The target was a TetR/AcrR family transcriptional regulator from Bacillaceae. Its site was a largely helical surface, with hydrophobic side chains bordered by polar and charged ones. Every structure and binding outcome here was computed, and none was measured experimentally.

Target sequence: MSESTKKRIIDSALTLFKNKGFHEVSVRMIAKEAGVSNGGFYHHFQSKDELLYQINDFILTYVMETGKEVALKKESPVEKLEGMIRAFILAFDVYNLEISVMYRENHYLAPEYFEKIKEKRDEYQDYIYSIIKAGIKAGDIRSNTPLILNGMAIFGMINWTYQWYEKNRGITIDKIADVYIDFIMNALLTKKAKQNLRYEHLFLNDE

Starting 73-residue minibinder: SKSFFERLLILANDPNAQEFIFLYFYYAYLYDEYTNFYGADSPENRKIIEELEPIMEALQKILEELIEKKEKQ

Predicted structure:
């Protein structure tokens, strides 16, 4: 019951933020759209700033937990990395509106919330770096390129998907994930790892 | 018409393009950090953004040329 009300408030806020921009949307507007009183809003959220924070926090928690769940079922660092990256890319389709709001309205995060979101972003990135380091140690990932450069390029590729991805418009999110994984693995894997039959499925076929 | 980012997918599996694509997204990550996440209001951050923009523009031009070459094949 109260979780259903919280969801209605979030969904209403997302629609309003998308259509009008975060700055132009008031708590009163969100409450009215959700069919609740202002008091009903404040029961769930301290402010619209905190609501924006919770949208960001939800998405980052979702991609971390979903990625970790897939990665824990894999044995090799290369397959763990693929799972983490794919989980994030697929979230652009599953939570298309939430991610769009997150990336487009993120600069409105109040300083307290900004720092909390930065910590979650850093935690995700550190987890990815730990997997890449394990892949280097295993001899599957190249050690002759800077770790930070490789990580930033991966994160840039994933992040910029919000700029151009349109749900249900020709190119599926699964195909985008396949293309991105192929790019990344061609850049990161050693020659030996690229020839390993275990990793053959990570690469696009010539069609 | 297709966006620049959609056209980048045309270069998938092109070994001549892979380094430039990777560098473009490396610089795109930095650009996004300074314009959106940290904010552009700081003079120091604006100076970094001004240095990044011509690099990204040059990389984008290289990628556009590669896309056009591939489209003519």
């Amino acid at each position: 019951m109260s979780e259903s009300t919280k969801k209605r408030i979030i969904d209403s806020a997302l629609t309003l933020f998308k259509n009008k921009g975060f700055h132009e949307v008031s708590v009163r507007m969100i409450a009215k759209e959700a069919g609740v009183s202002n008091g009903g809003f404040y029961h769930h959220f301290q402010s619209k700033d905190e609501l924006l924070y919770q949208i960001n926090d939800f998405i980052l928690t979702y991609v971390m937990e979903t990625g970790k769940e897939v990665a824990l079922k894999k044995e090799s660092p290369v397959e763990k990395l693929e799972g983490m990256i794919r989980a994030f890319i697929l979230a652009f389709d599953v939570y298309n509106l939430e991610i769009s709001v997150m990336y487009r309205e993120n600069h409105y995060l109040a300083p307290e919330y900004f720092e909390k979101i930065k910590e979650k972003r850093d935690e995700y990135q550190d987890y990815i770096y730990s997997i890449i380091k394990a892949g280097i140690k295993a001899g599957d990932i190249r050690s002759n390129t800077p770790l930070i450069l490789n990580g930033m390029a991966i994160f840039g590729m994933i992040n910029w998907t919000y700029q151009w991805y349109e749900k249900n418009r020709g190119i599926t999110i699964d195909k985008i994930a396949d293309v991105y994984i192929d790019f990344i693995m061609n850049a990161l894997l050693t020659k030996k790892a690229k020839q390993n039959l275990r990793y053959e499925h990570l690469f696009l076929n010539d069609e | 018409s297709k966006s620049f980012f959609e056209r980048l997918l045309i270069l998938a599996n092109d070994p001549n393009a892979q380094e430039f694509i990777f560098l473009y997204f490396y610089y795109a990550y930095l650009y996004d950090e300074y314009t959106n996440f940290y904010g552009a209001d700081s003079p120091e951050n604006r100076k970094i953004i001004e240095e990044l923009e011509p690099i990204m523009e040059a990389l984008q031009k290289i990628l556009e040329e590669l896309i056009e070459k591939k489209e003519k094949q």

All mutations were in the binder, and residues numbered above 100 belong to the target. Initially, the binder's first helix lay against Trp164, Ile171 and Val179, while its second ran from Phe183 past Gly156 and Trp160 to Arg121 and Phe114. Each variant was built on, and compared with, the best design so far, called the working design.

The first variant, F25V+D32I, had sharply diminished predicted affinity. Both positions lay in the second helix, where Phe25 had packed against Gly156, Met157 and Trp160, and Asp32 had grazed Trp160 and Tyr162. No reliable bound structure emerged. Glycine leaves room on a helix surface for a neighboring ring, which valine may have been too short to fill, although either mutation could have been responsible.

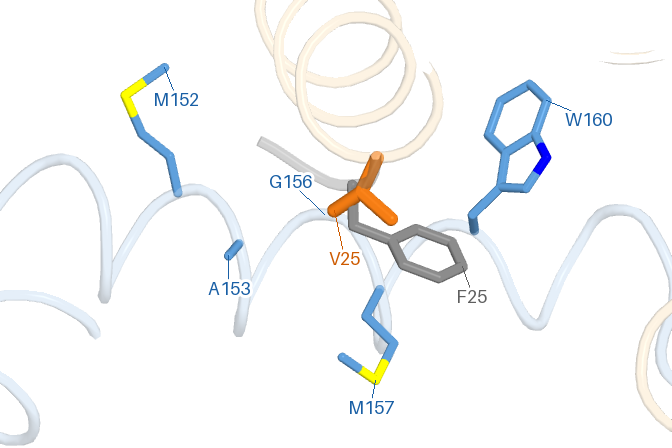
F25V near target Gly156, Met157 and Trp160, with the old side chain gray, the new one orange and target residues blue. Dashes in these pictures mark polar contacts in a single prediction; the description keeps to bonds found in a majority of the models.

With F22L, affinity was expected to hold about steady. Phe22, in the second helix, had rested on Asn150, Ala153 and Ala187, and leucine kept both alanine contacts. A smaller hydrophobic side chain apparently sufficed, but without a clear gain the working design kept phenylalanine.

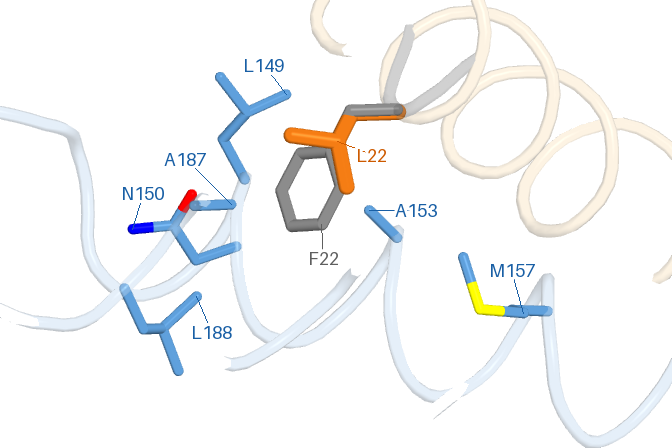
F22L beside target Asn150, Ala153 and Ala187.

A28E+Y38E seemed strongly unfavorable to modelled binding. These second-helix residues had touched aromatic rings, Ala28 against Trp160 and Tyr38 against Phe114, and the variant could not be placed confidently on the target. Burying a carboxylate against a nonpolar surface is costly, which may have mattered at either position.

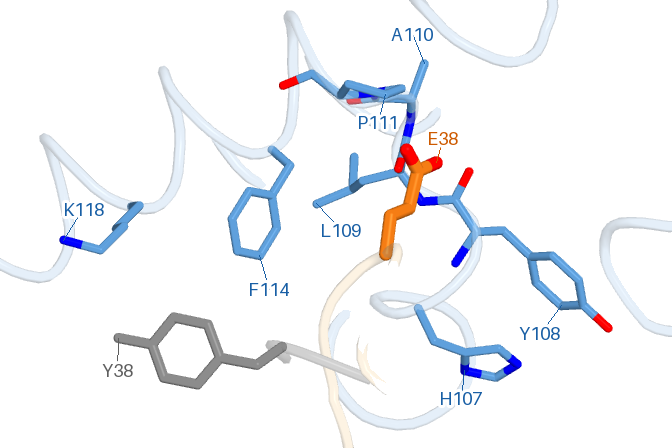
Y38E near target His107, Phe114 and Lys118, with the variant overlaid on the earlier design's pose.

Predicted affinity improved with L23K, which entered the working design. Neither leucine nor lysine at this second-helix position touched the target consistently. Elsewhere, Asn13 gained a hydrogen bond to the Leu204 backbone and Phe22 reached Ile184, while Ala12 left Phe183. Lysine generally suits solvent exposure better than leucine, but any benefit was presumably indirect.

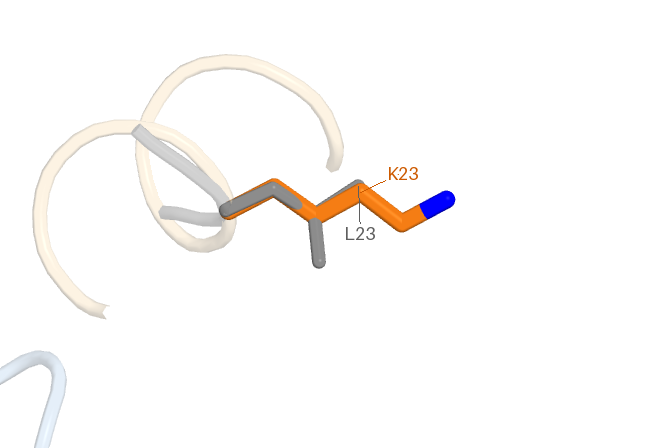
L23K, with no target residue close enough to be drawn.

Were the binder to carry Y26L+Y38L, its affinity was predicted to fall steeply. In the second helix, Tyr26 had covered Leu149, Met152 and Ala153, and leucine lost Ala153. Leu38 only brushed Phe114, where tyrosine had packed, and first-helix contacts also shifted. Both leucines stayed hydrophobic, suggesting that reach or ring shape mattered at one or both positions.

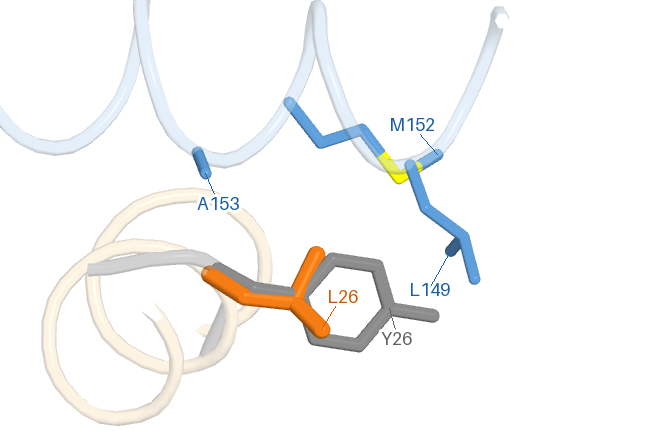
Y26L against target Leu149, Met152 and Ala153.

S3R+F25I appeared highly detrimental to predicted binding. Ser3, in the N-terminal loop, had scarcely met Trp164, whereas Phe25 had been seated among Ala153, Gly156, Met157 and Trp160. The variant had no dependable binding mode. Exchanging that flat ring for branched isoleucine was the likelier cause, though Arg3 could not be excluded.

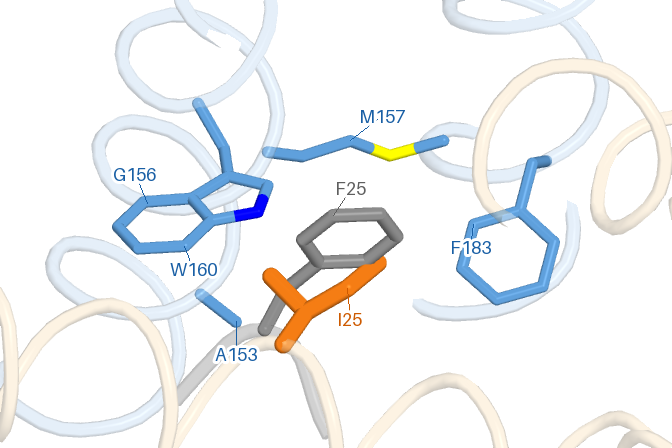
F25I among target Ala153, Gly156, Met157 and Trp160.

For F25Q+Y26S, computed affinity was greatly diminished. The pair removed adjacent rings that together had covered Leu149, Met152, Ala153, Gly156, Met157 and Trp160, and the bound arrangement became uncertain. Polar glutamine and small serine were probably poor substitutes on so nonpolar a patch.

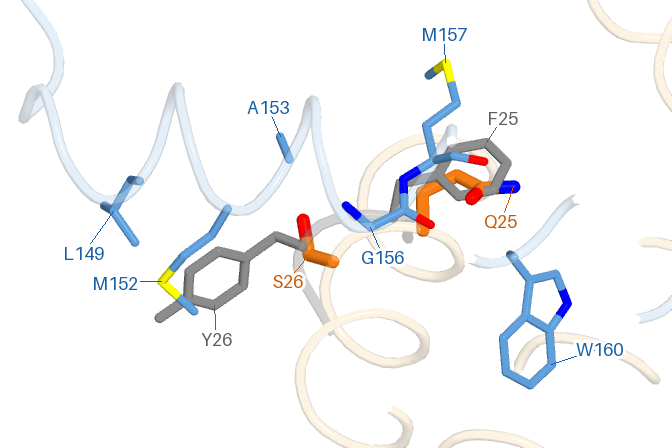
F25Q+Y26S facing target Leu149, Met152, Gly156 and Trp160.

A binder carrying F5I+F37W was expected to lose affinity. In the first helix, Ile5 retained phenylalanine's contacts with Trp160 and Trp164. In the second, Trp37 kept Asn106, Phe114, Lys118 and Arg121 and added Ile117, but neighboring Tyr38 lost Phe114. The larger ring may have crowded its neighbor, or isoleucine may have packed less snugly. Neither mutation was tried alone.

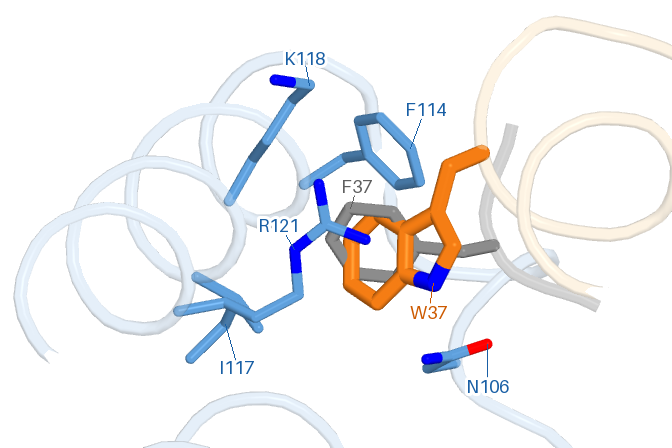
F37W among target Asn106, Phe114, Ile117, Lys118 and Arg121.

N13R proved unfavorable to modelled binding. Asn13, in the loop between the first two helices, had hydrogen-bonded through its backbone to Asp182 and also bonded to the Leu204 backbone. Arginine kept the Leu204 bond and formed salt bridges with Asp182 and Asp206, while Phe5 lost Trp160 and Glu6 lost Trp164 and Ile171. Exposed salt bridges often contribute little, and these perhaps failed to offset the rearranged first helix.

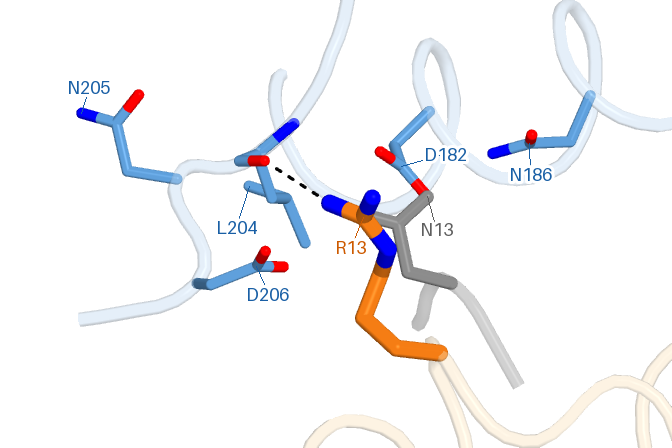
N13R near target Asp182, Leu204 and Asp206.

Computed affinity improved with Q18N+A28F, and both second-helix mutations were carried forward. Gln18 had rested on Asn186. The shorter asparagine kept that contact, added Ala187, and hydrogen-bonded to the backbones of Phe183 and Ala187. Ala28 had touched only Trp160, whereas phenylalanine also reached Gly156, Asn159 and Gln163. Nearby, Tyr31 and Asp32 left Trp160, and Asp32 gained a hydrogen bond to Asn159. Backbone bonding and fuller packing were both plausible benefits, but their shares could not be separated.

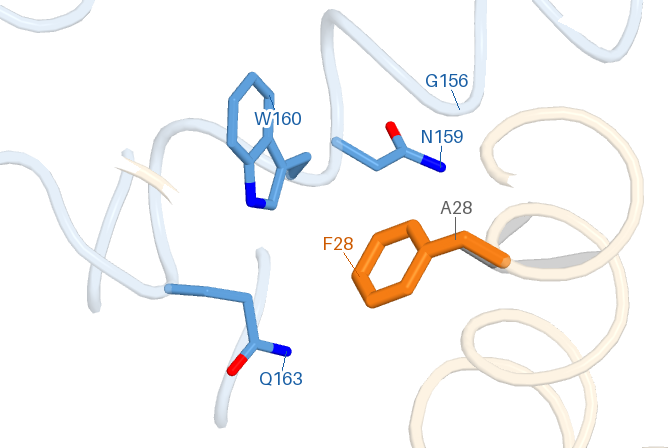
A28F against target Gly156, Asn159, Trp160 and Gln163.

With D32Q in place, affinity was predicted to fall. Asp32 had hydrogen-bonded to Asn159 and Tyr162, and glutamine kept only the Asn159 bond. Although Asn36 gained a bond to the Tyr103 backbone, the short carboxylate apparently matched these polar partners better than a longer, neutral amide.

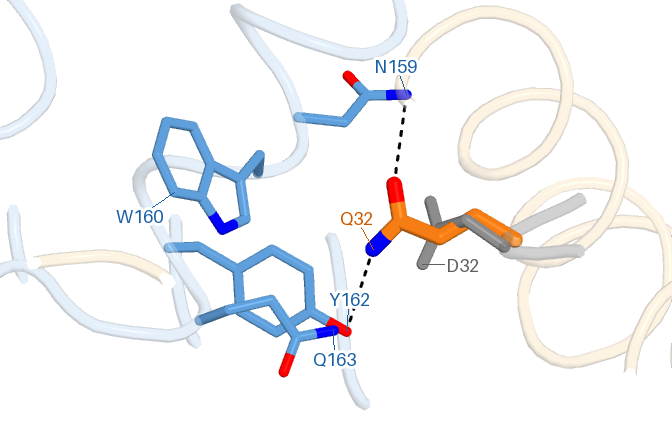
D32Q beside target Asn159 and Tyr162.

L9A seemed favorable to predicted binding and joined the working design. Leu9, in the first helix, had touched Trp160, Trp164 and Val179, while alanine kept only Val179. However, Phe4 now met Trp160, and Phe5 reached Ile171 and Ile176. Trimming the side chain may have let these rings settle onto the target, outweighing losses that included Glu6's contact with Trp164 and Tyr29's hydrogen bond to Arg121.

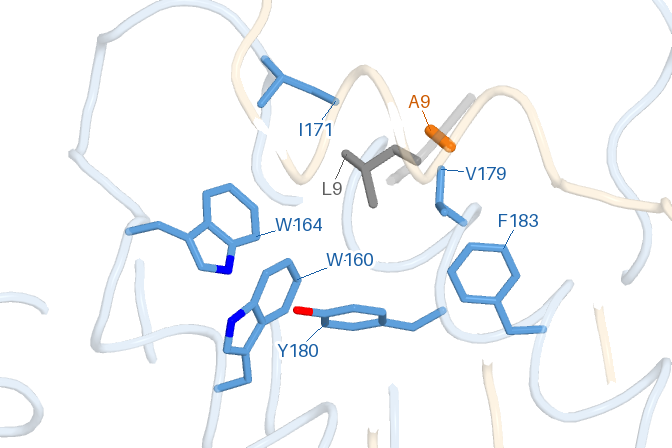
L9A near target Trp160, Trp164 and Val179.

Modelled affinity was diminished by S3T+N13R. Neither serine nor threonine at position 3 made a lasting contact. Arg13 bonded to the Leu204 backbone, packed against that residue and paired with Asp206, but the backbone bond to Asp182 disappeared, and Ala12 moved from Leu204 to Phe183. Together with N13R alone, this suggested that arginine's ion pairs did not repay the disturbance around the loop.

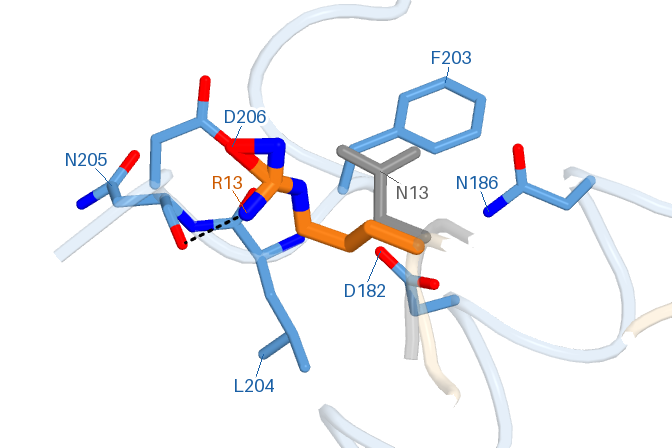
N13R beside target Asp182, Leu204 and Asp206.

Given F25L+N36F, the binder's affinity was expected to drop sharply. Besides shrinking the side chain over Gly156, the pair replaced Asn36, which had hydrogen-bonded from the second helix to His107 through its backbone and also to Tyr162. No trustworthy complex was obtained. Phenylalanine's side chain cannot make asparagine's hydrogen bonds, so either mutation might have contributed.

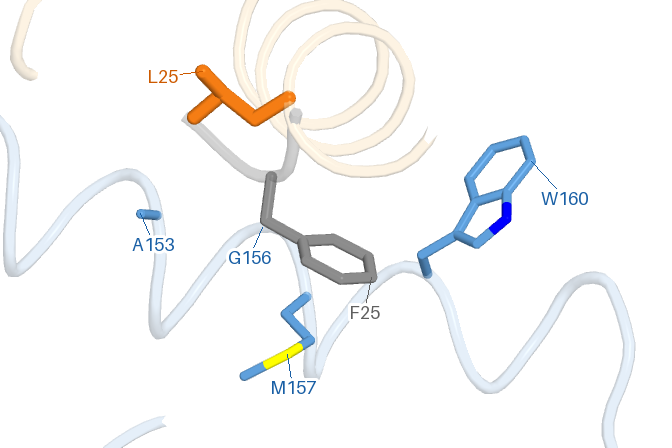
F25L among target Ala153, Gly156, Met157 and Trp160.

F25L alone appeared strongly unfavorable to computed binding. Phe25 had again been lodged against Ala153, Gly156, Met157 and Trp160, and with leucine no convincing bound structure was found. This mutation was thus sufficient for the loss, without N36F. Along with the valine, isoleucine and glutamine variants, it implied that the position needed a broad, flat ring and that hydrophobicity was not enough.

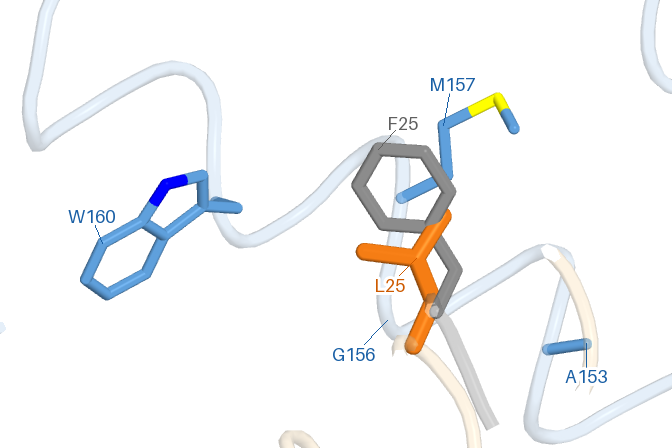
F25L facing target Gly156, Met157 and Trp160.

The best design overall combined L9A, Q18N, L23K and A28F. Its predicted binding was far better than that of the starting design, and its interface was modelled with confidence.

Final sequence: SKSFFERLAILANDPNANEFIFKYFYYFYLYDEYTNFYGADSPENRKIIEELEPIMEALQKILEELIEKKEKQ

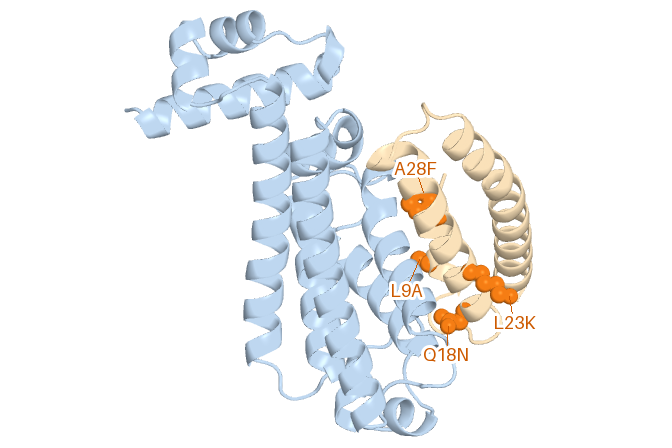
The final complex, with the target pale blue, the binder pale orange and side chains that differ from the start as orange spheres.

For this target, the predictions favored aromatic packing around Gly156 and Trp160, most clearly from binder Phe25, supported by Phe28, which arrived together with Asn18. Tyr26 and Tyr29 extended the packing over Met152, and Phe37 and Tyr38 covered Phe114. Position 22 accepted either phenylalanine or leucine. In the first helix, a small residue at position 9 was preferred, with Phe4 and Phe5 supplying the bulk, while lysine outperformed leucine away from the interface at position 23.

Around this core, the favored design used short polar side chains: Asn13 by Leu204, Asn18 by the Phe183 and Ala187 backbones, Asp32 by Tyr162, and Asn36 by His107, alongside a Glu33 salt bridge to Arg121. The predictions argued most firmly against losing the ring at position 25, and also against arginine at 13 and glutamine at 32. On evidence from paired mutations only, they discouraged glutamate at 28 and 38, smaller side chains at 26 and 38, and isoleucine at 5 combined with tryptophan at 37.